Biochemist: The target is an auto-transporter adhesin head GIN domain-containing protein from unclassified Hydrotalea.

Target sequence: MSDLFIHTKAGVDIEEAKNMQLNNFHLNVQETKPVVYILNSSAIYFNKFEFNKNTQLLLEVQGGRTKNIVLKNTSLQNSIQVLKTGFGANKNVVQLN

Starting nanobody: QVQLVESGGGLVQAGGSLRLSCAASGITIDDANMAWYRQDPGKQRALVARIHELGTTAYDDSVKGRFTISRDNAKNTVHLQMNSLKPEDTAVYYCNAYDERTERFYWGQGTQVTVSS

This is the structural model for those sequences.
């Protein structure tokens, strides 16, 4: 999936997903806590992810089955907090390049 | 009772260096989001540099390559090394912490940096 531009009130929810590739992914959302919510998902890859300036929370990651969440080639300057985990998800399931 | 105490500001000639320090108490900085902001007269505070809870850093384009943010977890202190200073870097610099546990922002008192030509 490449060059996707999304303008919504709320961010993106990824639940029970597997093997998702998001290249050149652009989000402009009104609610930035979180911009992306991930529940019990695996092998979710972001490459060249662009998101709102002054983002409060970029990723919220939950669930004990969540693993292999990767951000590559993504500037984090626009985010106050990068990652919040819960409900069995460990911070180390997320890799940042 | 979170406190952030800035130090290291002052007057310096263009091309010089300063090292700002932010000593934190009541919060552990190694898992907090720490930042330096600047404020010009009559303007809102603007981000200068950030160090995220995961250790990644980010900088405003105007200071990239000249300023370095770092943490000393043993001393619970955040630093801003400011090299190659320019008159336009003159501002009040504020230490900022976002504590994700309380979801609160905390600010220091500010320290004046003045760069003469």
């Amino acid at each position: 999936m490449s060059d996707l531009f999304i303008h919504t009130k709320a961010g993106v929810d990824i639940e029970e997903a597997k093997n998702m590739q998001l290249n050149n992914f652009h989000l402009n959302v009104q609610e930035t806590k979180p911009v992306v919510y991930i529940l019990n998902s695996s092998a979710i890859y972001f490459n060249k992810f662009e998101f709102n300036k002054n983002t409060q929370l970029l990723l919220e990651v939950q669930g004990g089955r969540t693993k292999n969440i990767v951000l590559k080639n993504t500037s984090l300057q626009n985010s106050i907090q990068v990652l919040k985990t819960g409900f069995g998800a460990n911070k180390n399931v997320v890799q940042l390049n | 009772q979170v406190q952030l105490v800035e130090s290291g500001g002052g007057l310096v000639q263009a091309g010089g260096s300063l090292r700002l320090s932010c000593a934190a108490s009541g919060i552990t900085i190694d898992d907090a989001n720490m930042a330096w902001y600047r404020q010009d007269p009559g303007k809102q505070r603007a981000l200068v540099a950030r160090i995220h809870e995961l250790g990644t850093t980010a900088y405003d384009d105007s200071v990239k390559g000249r300023f370095t943010i770092s943490r000393d977890n043993a001393k619970n202190t955040v630093h801003l090394q400011m090299n190659s200073l320019k008159p336009e870097d003159t501002a009040v610099y504020y230490c900022n912490a976002y504590d994700e546990r309380t979801e609160r922002f905390y600010w220091g008192q500010g320290t004046q940096v003045t760069v003469s030509s």

Structural biologist: All the structures and binding effects here come from computation, not measurement.

Biochemist: Numbering sequentially along each chain, trial 1 is R50Y in the binder's CDR2, where Arg50 rests against target Ile80. What happens?

Structural biologist: The mutation is predicted to be deleterious. The variant has no reliable binding pose, so its contacts are unknown. A rigid ring may fit poorly where a flexible, charged chain lies.

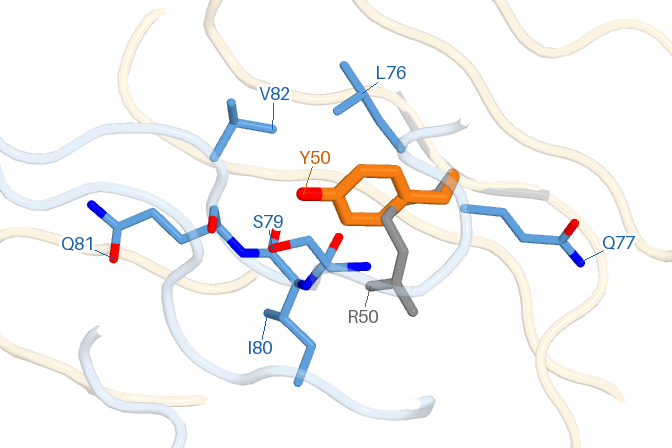
R50Y overlaid on the earlier pose, with the old side chain gray, the new one orange, and target residues, including Gln77, Ser79 and Ile80, blue. Only one of the repeated predictions is pictured each time, with dashes for its possible hydrogen bonds; the description keeps to bonds found in a majority of the models.

Biochemist: Trial 2 is Y98N in CDR3. Binder Tyr98 lies against target Ile80 and Gln81.

Structural biologist: Predicted affinity is lower. The nanobody cannot be placed with confidence; asparagine may be too small and polar to cover Ile80.

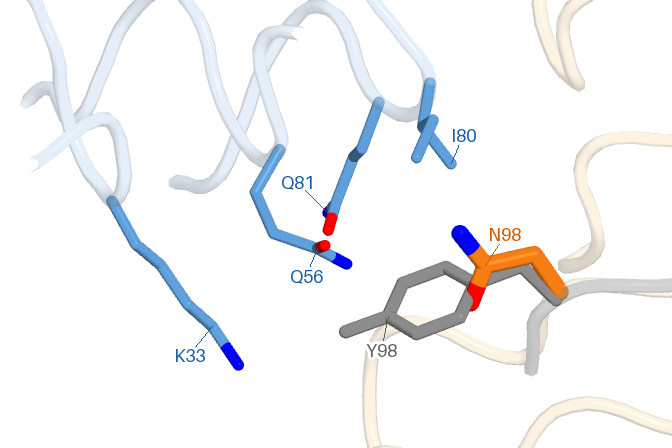
Y98N overlaid on the earlier pose, near target Ile80 and Gln81.

Biochemist: Trial 3 combines R50W and Y98L, replacing both those neighbors of target Ile80. How does it fare?

Structural biologist: The pair is predicted to be deleterious, and no dependable pose emerges. Hydrophobicity alone seems insufficient here, though the two effects cannot be separated.

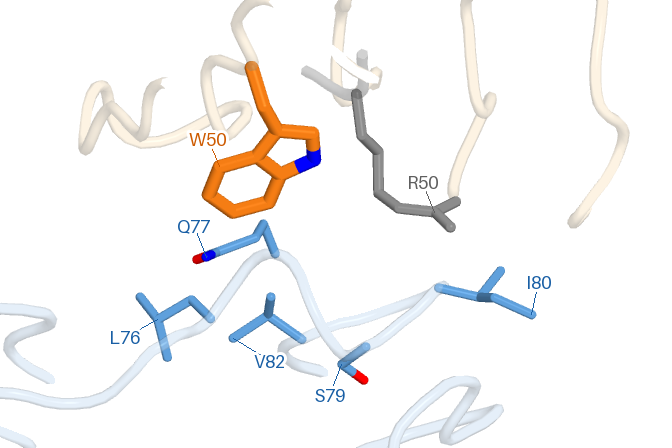
R50W near target Gln77, Ser79 and Ile80.

Biochemist: Trial 4 pairs H52Q with F105K. His52 in CDR2 hydrogen-bonds to the target backbone at Leu76 and Ser79 and touches Leu76 and Val82. Phe105 in CDR3 contacts target Ile80.

Structural biologist: Predicted affinity is lower, and the pose is uncertain. Removing two rings from hydrophobic neighbors may cost packing, but either mutation could be responsible.

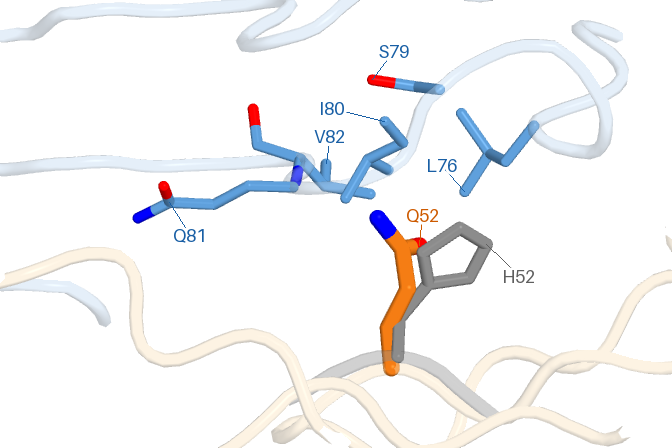
H52Q overlaid on the earlier pose, near target Leu76, Ser79 and Val82.

Biochemist: What about E53P in trial 5? Glu53 in CDR2 hydrogen-bonds to the backbone of target Val82 and Leu83.

Structural biologist: It is predicted to be deleterious, so the starting design remains the running best. There is no trustworthy pose to inspect, but proline may constrain the loop unfavorably.

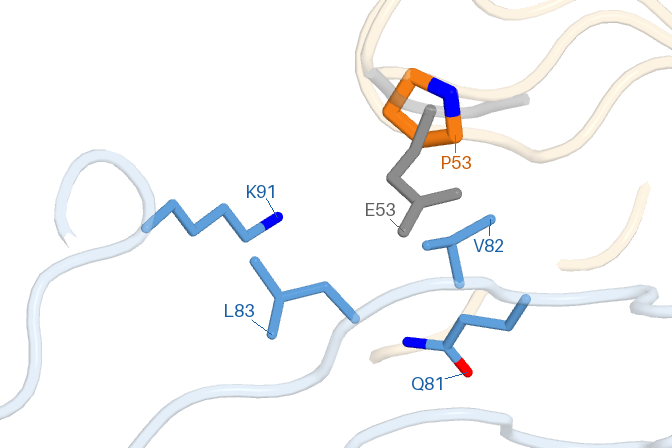
E53P overlaid on the earlier pose, near target Val82 and Leu83.

Biochemist: Trial 6 shortens that same glutamate with E53D.

Structural biologist: Predicted affinity is higher, and this becomes the running best. Asp53 gives up those backbone bonds and only grazes target Lys91. Binder Arg50 gains a hydrogen bond to the target's Gln77 backbone and contact with Ser79, while binder His52 loses its bond to Leu76. The shorter side chain may let CDR2 settle differently.

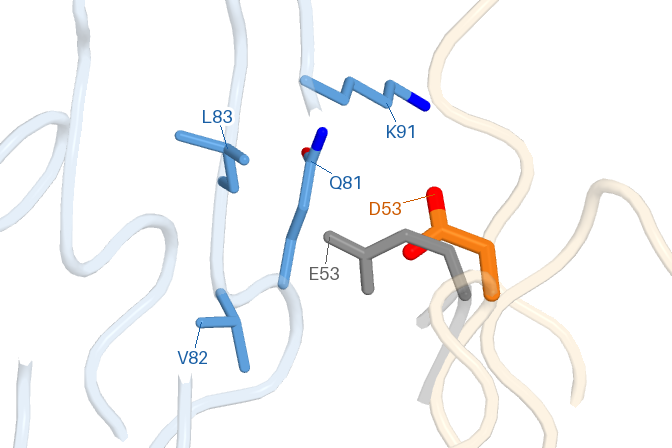
E53D near target Val82, Leu83 and Lys91.

Biochemist: Trial 7 adds H52Y and F105E. Binder His52 now touches target Leu76 and Val82 and bonds to the Ser79 backbone; binder Phe105 still meets Ile80.

Structural biologist: Predicted affinity is much lower. Tyr52 keeps the histidine's contacts and adds a bond to the Leu76 backbone, but Glu105 finds no stable partner. Elsewhere, binder Asn33 and Arg50 gain bonds to the target backbone, while binder Leu54 loses contact with target Val82 and Leu83. Replacing a ring with a charge beside Ile80 is a plausible cause, though neither mutation is isolated.

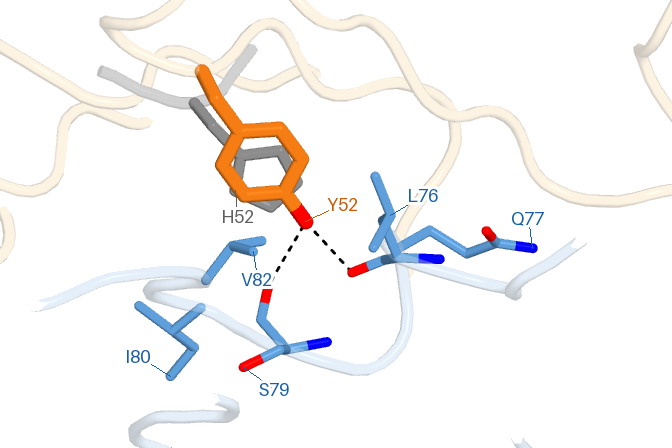
H52Y near target Leu76, Ser79 and Val82.

Biochemist: Trial 8 is E100V in CDR3. In the running best, Glu100 hydrogen-bonds to target Gln81 and leans on Gln81 and Lys84.

Structural biologist: The change is predicted to be neutral and is not kept. Val100 retains only the packing against Gln81, and binder Asn33 picks up contact with target Ile80. The glutamate's hydrogen bond appears dispensable.

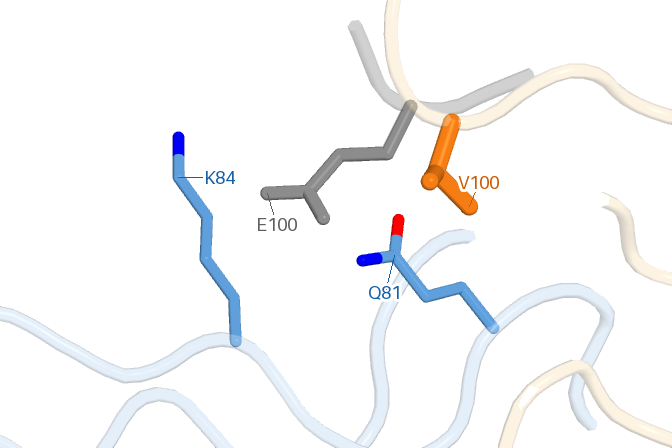
E100V near target Gln81 and Lys84.

Biochemist: Trial 9 tries R50Y with Asp53 present. Binder Arg50 now bonds to the target's Gln77 backbone and lies along Ser79 and Ile80.

Structural biologist: It is predicted to be strongly deleterious. No convincing pose appears; tyrosine probably cannot reproduce arginine's combination of reach and hydrogen bonding.

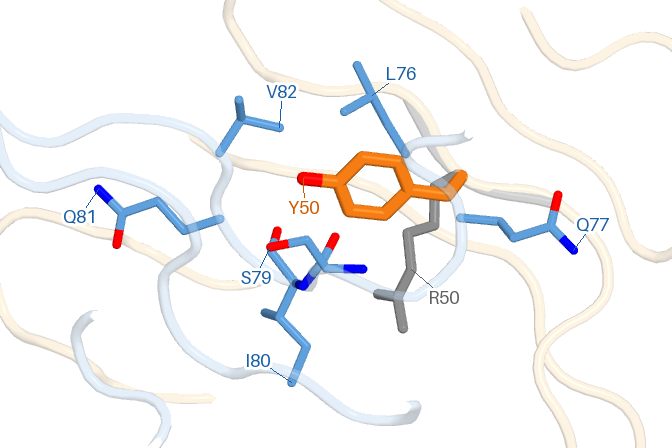
R50Y overlaid on the earlier pose, near target Gln77, Ser79 and Ile80.

Biochemist: Trial 10 combines D53R and Y98Q. Binder Asp53 brushes target Lys91, while Tyr98 hydrogen-bonds to target Gln56 and covers Ile80.

Structural biologist: Together they give much lower predicted affinity, with no reliable placement. Arginine might repel Lys91, and glutamine might leave Ile80 exposed, but their shares are unknown.

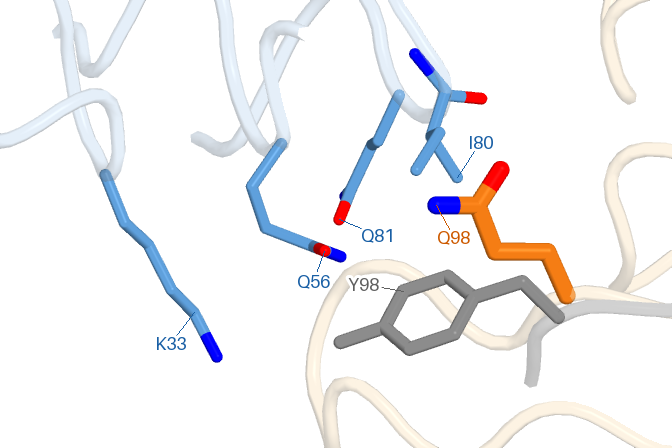
Y98Q overlaid on the earlier pose, near target Gln56 and Ile80.

Biochemist: Trial 11 is E100D, shortening the binder glutamate that contacts target Gln81 and Lys84. What is the effect?

Structural biologist: It is predicted to be beneficial and joins E53D in the running best. Asp100 keeps the hydrogen bond and packing with Gln81, and binder Asn33 gains contact with target Ile80. That gain also accompanies the neutral valine, so the contacts don't fully explain the result. Perhaps a shorter acid makes the bond with less loss of flexibility.

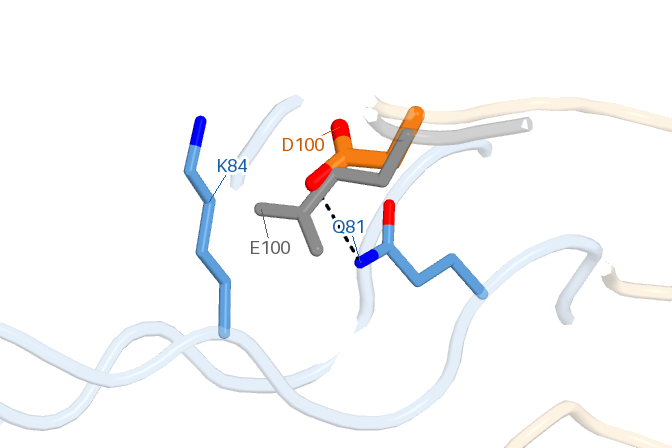
E100D near target Gln81 and Lys84.

Biochemist: Trial 12 makes L54V and Y59L in CDR2. Leu54 sits against target Val82, Leu83 and Lys91; binder Tyr59 hardly reaches target Gln77.

Structural biologist: Predicted affinity is higher, and both mutations are carried forward. Val54 nestles against target Leu83 and Leu96, Leu59 stays at the margin, and binder Arg50 gains packing against Gln77. Compact valine may suit that leucine patch, though this trial alone cannot assign credit.

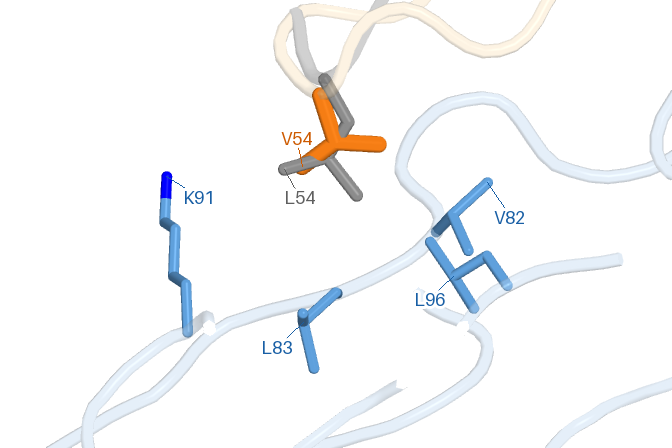
L54V near target Val82, Leu83, Lys91 and Leu96.

Biochemist: Trial 13 pairs R50Y with D100V. Binder Arg50 spans target Gln77, Ser79 and Ile80. Binder Asp100 bonds to Gln81 and now also forms a salt bridge with target Lys84.

Structural biologist: The combination is predicted to be strongly deleterious, and its pose is unresolved. Earlier results make R50Y the likelier cause, although losing the salt bridge could contribute.

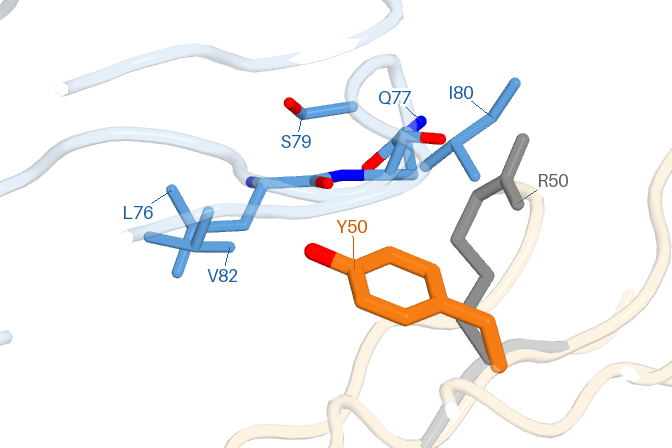
R50Y overlaid on the earlier pose, near target Gln77, Ser79 and Ile80.

Biochemist: Trial 14, L59Y, restores the binder's original tyrosine where Leu59 skims target Gln77.

Structural biologist: Predicted affinity is essentially unchanged, so the running best keeps Leu59. Tyrosine makes the same marginal contact. This suggests that the gain in trial 12 comes from L54V.

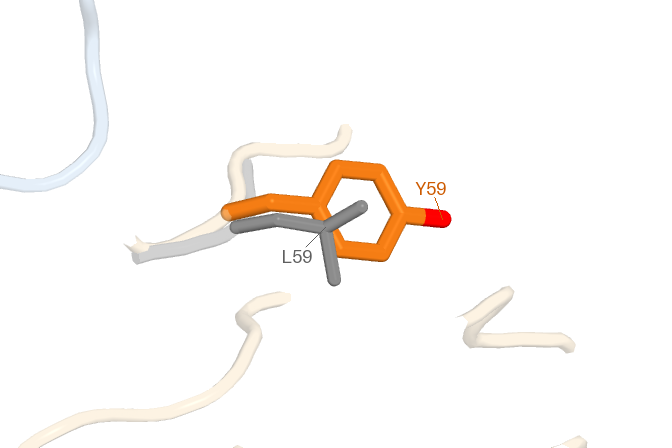
L59Y, with no target residue close enough to be drawn.

Biochemist: Trial 15 applies R50Y alone to the running best, where Arg50 bonds to the target's Gln77 backbone and contacts Gln77, Ser79 and Ile80.

Structural biologist: Predicted affinity is far lower, again without a credible pose. R50Y thus suffices for a large loss even with Asp100 intact, probably because arginine follows this target loop better than a ring can.

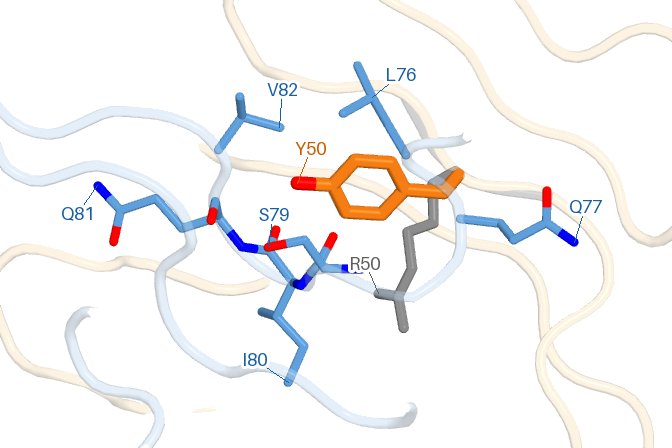
R50Y overlaid on the earlier pose, near target Gln77, Ser79 and Ile80.

Biochemist: Trial 16 is N33T in CDR1, where Asn33 touches target Ile80 and Gln81.

Structural biologist: This is predicted to be strongly deleterious and is not kept. Thr33 contacts Ile80 and bonds to its backbone, but loses Gln81. Binder Arg50 loses its packing against target Gln77, while binder Asp53 gains a salt bridge with Lys91. These mixed changes don't explain so large a drop.

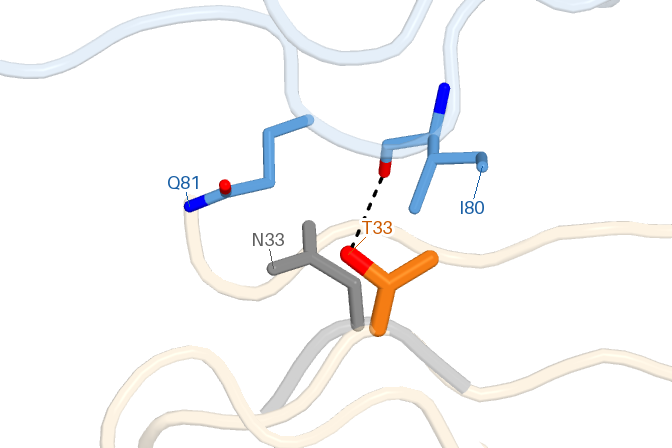
N33T near target Ile80 and Gln81.

Biochemist: Which design is best overall?

Structural biologist: The one from trial 12, carrying E53D, L54V, Y59L and E100D. Its predicted affinity is much higher than the starting design's, and its interface is modelled with moderate confidence.

Final sequence: QVQLVESGGGLVQAGGSLRLSCAASGITIDDANMAWYRQDPGKQRALVARIHDVGTTALDDSVKGRFTISRDNAKNTVHLQMNSLKPEDTAVYYCNAYDDRTERFYWGQGTQVTVSS

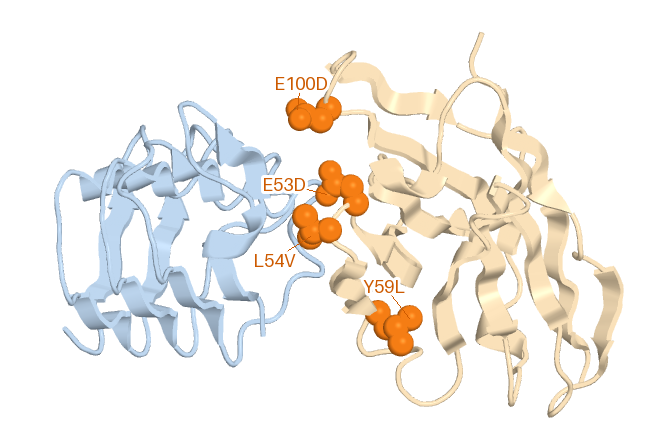
The final complex, with the target pale blue, the binder pale orange, and side chains that differ from the start as orange spheres.

Biochemist: What does this target want from a binder?

Structural biologist: The predictions favor surrounding target Ile80 with binder Asn33, Arg50, Tyr98 and Phe105: a small amide, a long hydrogen-bond donor and two aromatic rings. Binder His52 bonds to the same loop's backbone, although positions 52 and 105 are only changed together, leaving their individual needs uncertain.

Nearby, they favor compact side chains: valine at binder position 54 against target Leu83 and Leu96, aspartate at 53, and aspartate at 100 facing target Gln81 and Lys84. Binder Thr56 against target Leu76 and Leu96, and binder Glu103 paired with target Lys33, add contacts whose importance is untested. Position 59 accepts leucine or tyrosine.

The predictions disfavor aromatic rings at 50, proline at 53, threonine at 33, giving up the ring at 98 and, more tentatively, a charge at 105.